The starting design is a 64-residue helical minibinder that lays its first two helices, and the loop between them, against a mostly helical surface of Acinetobacter baumannii transcription elongation factor GreA. All structures and binding outcomes described here are computed predictions, not measurements.

Target sequence: MQRYPMTPEGKIALEKELQHLKTVERPRITQAIAEAREHGDLKENAEYHAAREQQGFCEGRIQDIEGKLGTAQVIAVKDLEQNGRVVFGVTVTIENLDTEERNTYKIVGDDEADFKINKISVNSPIALGLLGKKEGDEVKITTPQGEVEYEVVSVEYL

Starting design: MSAFFKFLKGFSRRTVKYFLEKKEEKLKMQYEEFMKTGSPSEEELEELKKEFKEFEEVKKEFLQ

Modelled complex:
């Protein structure tokens, strides 16, 4: 059985979004389709086509979320052993050894990843290279653009 | 693309990303269908190119 790791916050957000899709978007789209059918003109046809497209996207996302929740492995940072190792859910600060740039990331599930708020997927090349490492370790991470060397500056359990 | 842009507003970043990926996949399949079944009309090809251009603008607006 394949497990899909996520934070407790990520699960809550995914459940909330599922409820929104089912109780708000799905009924709205269904009504829009019904109304478009009743007009029977060229403008109605364009509106119908758009609503059908939205229906497909909405139903697809609902199934996607239900699948992820059905195989979810919820991992809370508060339950982690605080031994300085990089594991799912930690907040890690790394330094690029060539540029000396520092970045701080939380390692999260795929659906939670967002670089704008410093969250990286556990399956990303950077995260895969960091998993299992400790503060002070140097890591060489292979990306599609080449190899980059980092130092693990700190591991926090936030 | 105005309808699609309006549809995306209000969703989480991850759901917007999902919808953008599905829209892009649909556009690429339309292009492949056009090329596989022969020469599309000049007008059909221009409309598809316009849809790709508008899609890229929407994608830039919602993603980085």
């Amino acid at each position: 059985m394949q497990r899909y790791p996520m934070t407790p916050e990520g699960k809550i957000a995914l459940e909330k979004e599922l409820q929104h899709l089912k109780t708000v978007e799905r009924p709205r789209i269904t009504q829009a389709i019904a109304e478009a059918r009743e007009h029977g003109d060229l403008k109605e046809n364009a509106e119908y086509h758009a609503a059908r497209e939205q229906q497909g996207f909405c139903e697809g996302r609902i199934q996607d979320i239900e699948g992820k929740l059905g195989t979810a492995q919820v991992i809370a940072v508060k339950d982690l052993e605080q031994n300085g190792r990089v594991v799912f859910g930690v907040t890690v600060t790394i330094e690029n050894l060539d540029t000396e740039e520092r970045n701080t990331y939380k390692i999260v599930g795929d659906d939670e990843a967002d670089f704008k708020i410093n969250k990286i997927s556990v399956n990303s090349p950077i995260a895969l290279g960091l998993l299992g490492k400790k503060e002070g370790d140097e890591v060489k991470i292979t990306t599609p653009q080449g190899e980059v060397e980092y130092e693990v500056v700190s591991v926090e359990y936030l | 693309m105005s309808a699609f842009f309006k549809f995306l507003k209000g969703f989480s970043r991850r759901t917007v990303k999902y919808f953008l990926e599905k829209k892009e996949e649909k556009l690429k399949m339309q292009y492949e269908e056009f090329m596989k079944t022969g020469s599309p009309s000049e007008e059909e090809l221009e409309e598809l190119k316009k849809e790709f251009k508008e899609f890229e603008e929407v994608k830039k607006e919602f993603l980085q």

Several binder side chains gather around target F57, flanked by salt bridges to target E53, D111 and D114. Each variant is compared with the parent sequence, the best design at that point.

## Variant 1: Y18->F

Binder Y18, in helix 2, rests against target G60, R61 and D64 and hydrogen-bonds to the target backbone. Is the Y18->F variant worse at binding than the parent sequence?

No, it is predicted to be slightly better, and the mutation is kept. F18 loses the hydrogen bonding but touches the same residues, suggesting that the ring matters more than its hydroxyl.

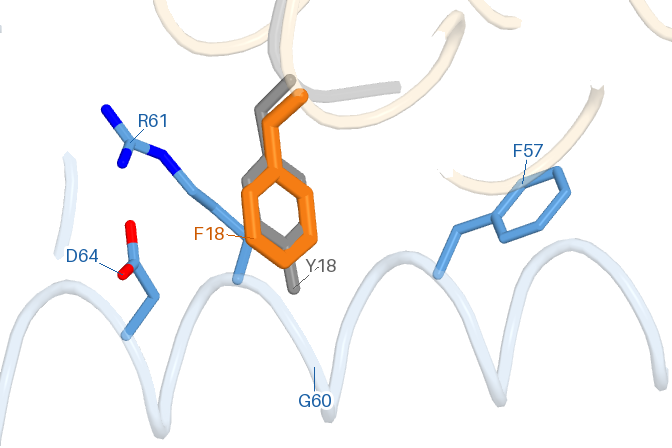
Y18->F beside target G60, R61 and D64, with the old side chain gray, the new one orange and target residues blue. Only one of the repeated predictions is pictured each time, with dashes for its possible hydrogen bonds; some don't hold up in repeat predictions, and the text doesn't count them.

## Variant 2: R14->S + F19->I + E25->Q

In binder helix 2, R14 forms a salt bridge with target D111 but lies near the positive target residues R61 and K68. Binder F19 touches target F57, C58 and R61, while binder E25 makes no lasting contact. Does R14->S + F19->I + E25->Q compromise binding?

No, it is a predicted improvement, and all three mutations carry forward. S14 hydrogen-bonds to target R61 and still touches D111, I19 contacts only target F57, and Q25 stays uninvolved. Relief of charge repulsion is plausible, but no single mutation can be credited.

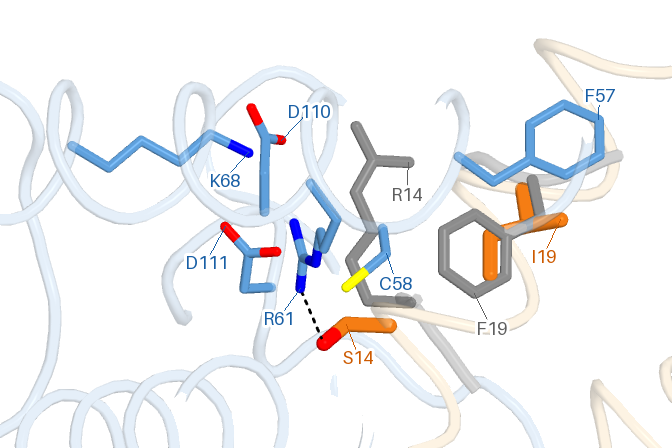
R14->S + F19->I near target F57, R61, K68 and D111.

## Variant 3: F11->Y

Binder F11, in the loop, nestles against target H20, L21 and E25. Would you expect F11->Y to destabilise the complex?

Yes, a slight destabilisation is predicted, so F11 stays. Y11 gains a hydrogen bond to target E25 but leaves H20, and binder S12 loses its backbone hydrogen bond to target E17. Accommodating the hydroxyl may unsettle the loop.

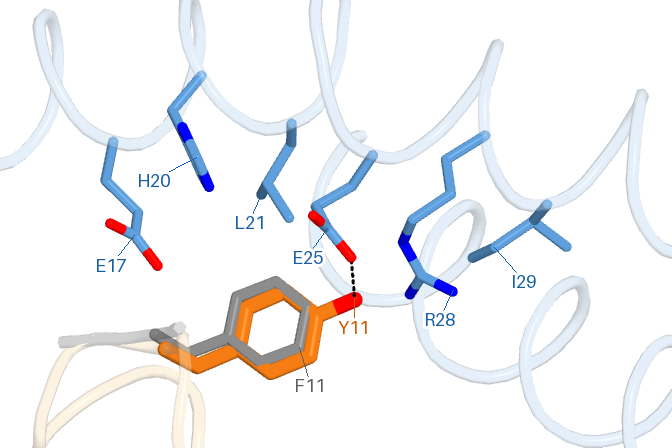
F11->Y near target E17, H20, L21 and E25.

## Variant 4: F7->W

Binder F7, in helix 1, lies against target Q54 and F57. Does F7->W make the binder stick better?

No, predicted binding stays roughly where it was, and F7 is retained. W7 keeps both contacts and adds a hydrogen bond to target E25, which may only repay the cost of taking polar groups out of water.

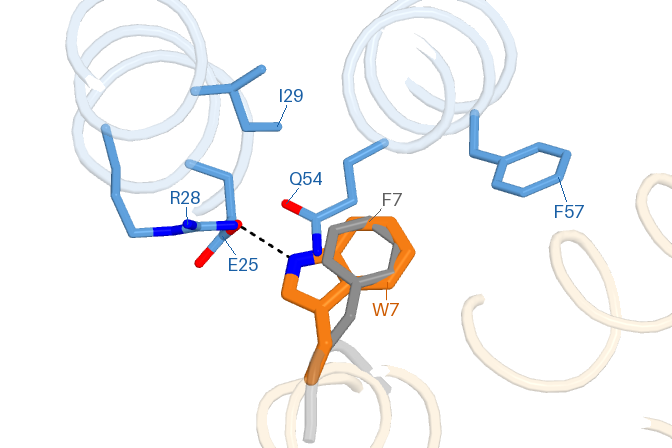
F7->W near target E25, Q54 and F57.

## Variant 5: S12->P

Binder S12, in the loop, hydrogen-bonds to target E17 through both backbone and side chain. Is the S12->P variant worse at binding?

No, it is modelled as slightly better and becomes the parent sequence. P12 trades those bonds for packing against target E17, while binder F11 loses contact with target H20. Proline restricts backbone motion, so it may hold the loop ready for binding.

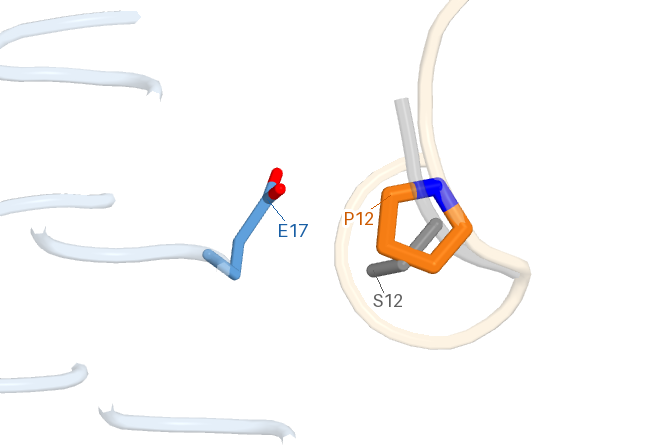
S12->P beside target E17.

## Variant 6: F7->W

With proline in the loop, binder F7 still touches target Q54 and F57. Does F7->W compromise binding in this setting?

No, it is predicted to match the parent sequence, which stands. W7 again hydrogen-bonds to target E25, but binder F4 comes away from target F57, possibly offsetting any gain.

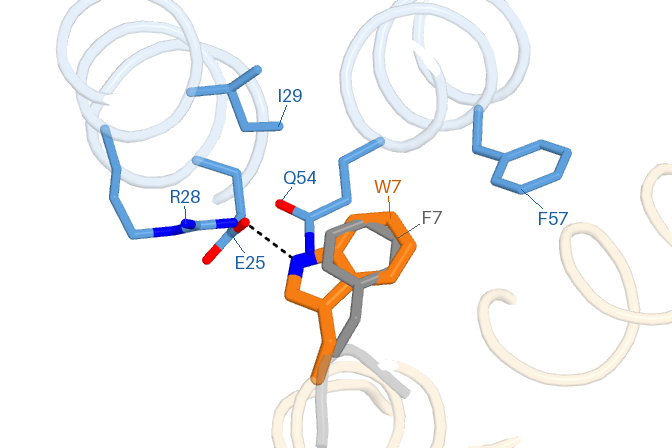
F7->W with target E25, I29, Q54 and F57.

## Variant 7: K26->M

Binder K26, in helix 2, forms a salt bridge with target E53. Would you expect K26->M to destabilise the complex?

No, computed stability stays about the same, and K26 remains. M26 leans on target F57, binder F7 reaches target I29, and binder K17 hydrogen-bonds to the backbone of target A113. These contacts may compensate for the lost salt bridge.

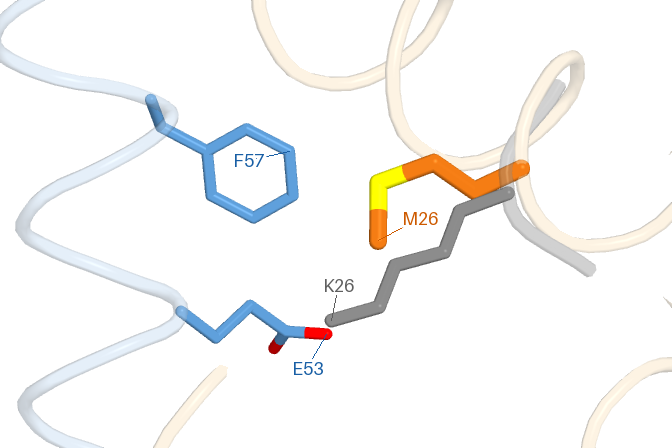
K26->M beside target E53 and F57.

## Variant 8: K23->F

Binder K23, in helix 2, lies along target E53 and F57 and pairs its charge with E53. Does K23->F make the binder stick better?

No, it makes predicted binding worse and is dropped. F23 touches only target F57, and binder R13 loses its salt bridge to target D114. An aromatic ring apparently cannot replace lysine's charge pairing.

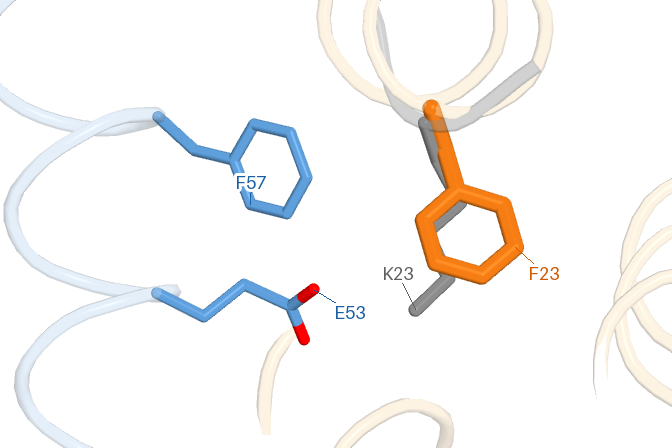
K23->F beside target E53 and F57.

## Variant 9: F18->H

Binder F18 covers target G60, R61 and D64. Is the F18->H variant worse at binding?

Yes, it is predicted to be slightly worse, so F18 stays. H18 no longer reaches target G60, although binder F7 gains contact with target I29. Glycine leaves a flat patch on a helix, which the smaller, more polar ring probably covers less well.

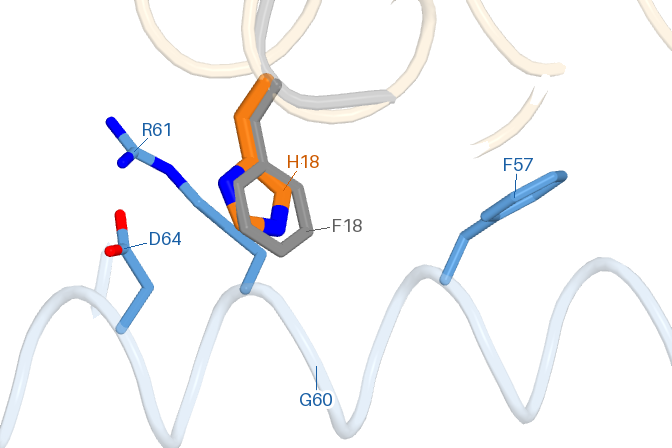
F18->H near target G60, R61 and D64.

## Variant 10: F7->D

Binder F7 presents an uncharged ring to target Q54 and F57. Does F7->D compromise binding?

Yes, predicted binding suffers severely, and the mutation is discarded. D7 makes a backbone hydrogen bond to target Q54 but sits near the negative target E53. The binder shifts, its F11 moving onto target I29, Q54 and F57 while its F4 and R13 lose their partners. Lost packing and charge repulsion probably both contribute.

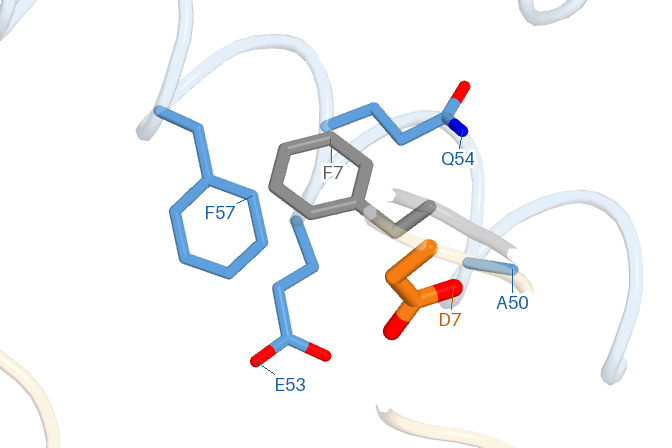
F7->D near target E53, Q54 and F57, with the old binder laid onto the new pose.

## Variant 11: F7->W + K26->M + K53->E

Binder F7 touches target Q54 and F57, binder K26 pairs with target E53, and binder K53, in helix 3, has no regular target partner. Would you expect F7->W + K26->M + K53->E to destabilise the complex?

No, modelled stability is about the same, and the parent sequence stands. W7 hydrogen-bonds to target E25, M26 meets target F57, and the new glutamate stays uninvolved. Elsewhere, binder K22 gains a hydrogen bond while binder F4 and Q64 lose contacts, so gains and losses may cancel.

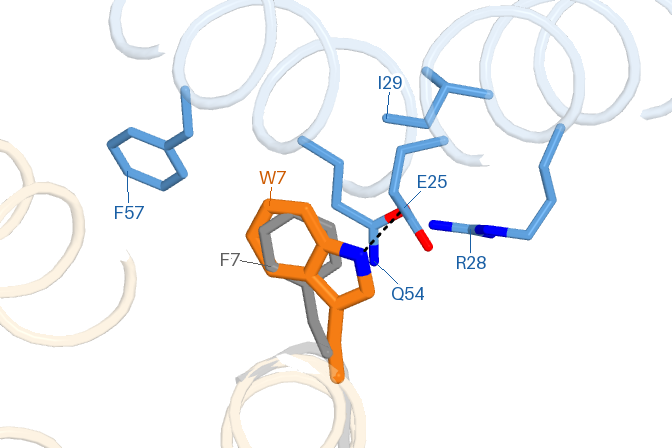
F7->W near target E25, R28, Q54 and F57.

## Variant 12: K23->A

Binder K23 supplies both packing against target F57 and a salt bridge to target E53. Does K23->A make the binder stick better?

No, computed binding worsens, and K23 is retained. A23 still touches target F57, but both its own position and binder K26 lose their salt bridges to target E53. With large and small nonpolar replacements both faring worse, the missing charge is the likely cause.

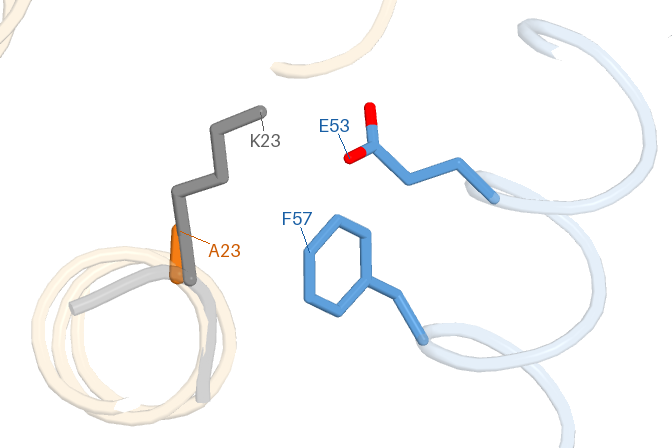
K23->A beside target E53 and F57.

## Variant 13: F18->R

The ring of binder F18 sits over target G60, R61 and D64. Is the F18->R variant worse at binding?

Yes, it is predicted to be far worse and is set aside. The binder cannot be placed reliably, so no contacts explain the result. A flexible positive side chain may be poorly suited to lie beside target R61.

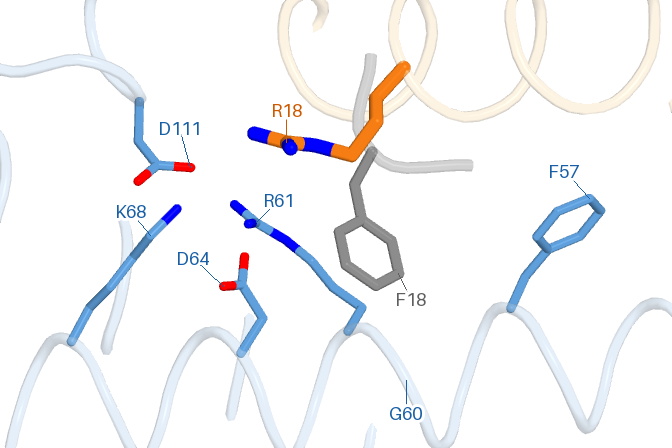
F18->R near target G60, R61, D64 and K68.

## Variant 14: F7->S + F18->W + K23->F

Binder F7 meets target Q54 and F57, binder F18 covers target G60, R61 and D64, and binder K23 engages target E53 and F57. Does F7->S + F18->W + K23->F compromise binding?

Yes, predicted binding falls sharply, and none of the mutations is kept. In a shifted pose, S7 touches target E53 and F57, W18 adds a hydrogen bond to target D64, and F23 has no stable contact. Losing the ring at 7 and the charge at 23 would fit earlier results, but the effect of W18 cannot be separated out.

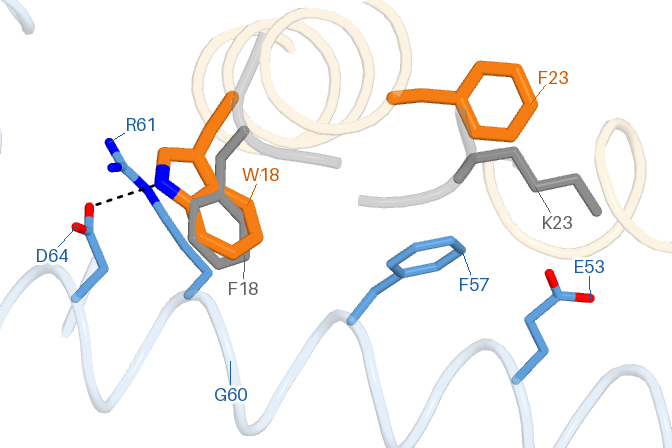
F18->W + K23->F near target E53, F57, G60, R61 and D64.

## What the predictions favour

The best design is variant 5, which carries S12->P + R14->S + Y18->F + F19->I + E25->Q. It has a confidently modelled interface and is predicted to bind far better than the starting design.

Final design: MSAFFKFLKGFPRSTVKFILEKKEQKLKMQYEEFMKTGSPSEEELEELKKEFKEFEEVKKEFLQ

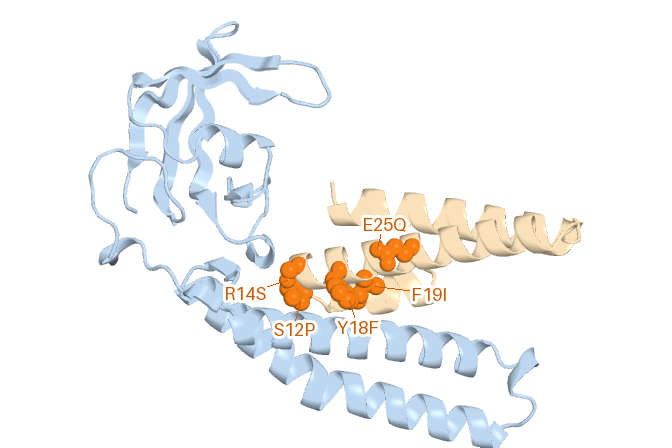
The final complex, with the target pale blue, the binder pale orange and side chains that differ from the start as orange spheres.

The predictions favour three aromatic anchors on the binder: phenylalanine or tryptophan at 7 against target Q54 and F57, phenylalanine at 11 against target L21 and E25, and phenylalanine at 18 over target G60, R61 and D64. They also favour lysine at binder position 23 to pair with target E53, whereas position 26 tolerates methionine. Proline at binder position 12 helps slightly. Binder S14, beside target R61, and I19, against target F57, are supported only as a group with Q25.

The changes to avoid, by the same predictions, are above all aspartate at binder position 7 and arginine at 18, then nonpolar replacements at 23. Tyrosine at 11 or 18 and histidine at 18 carry smaller costs, and an extra hydrogen bond alone is no reason to expect tighter binding.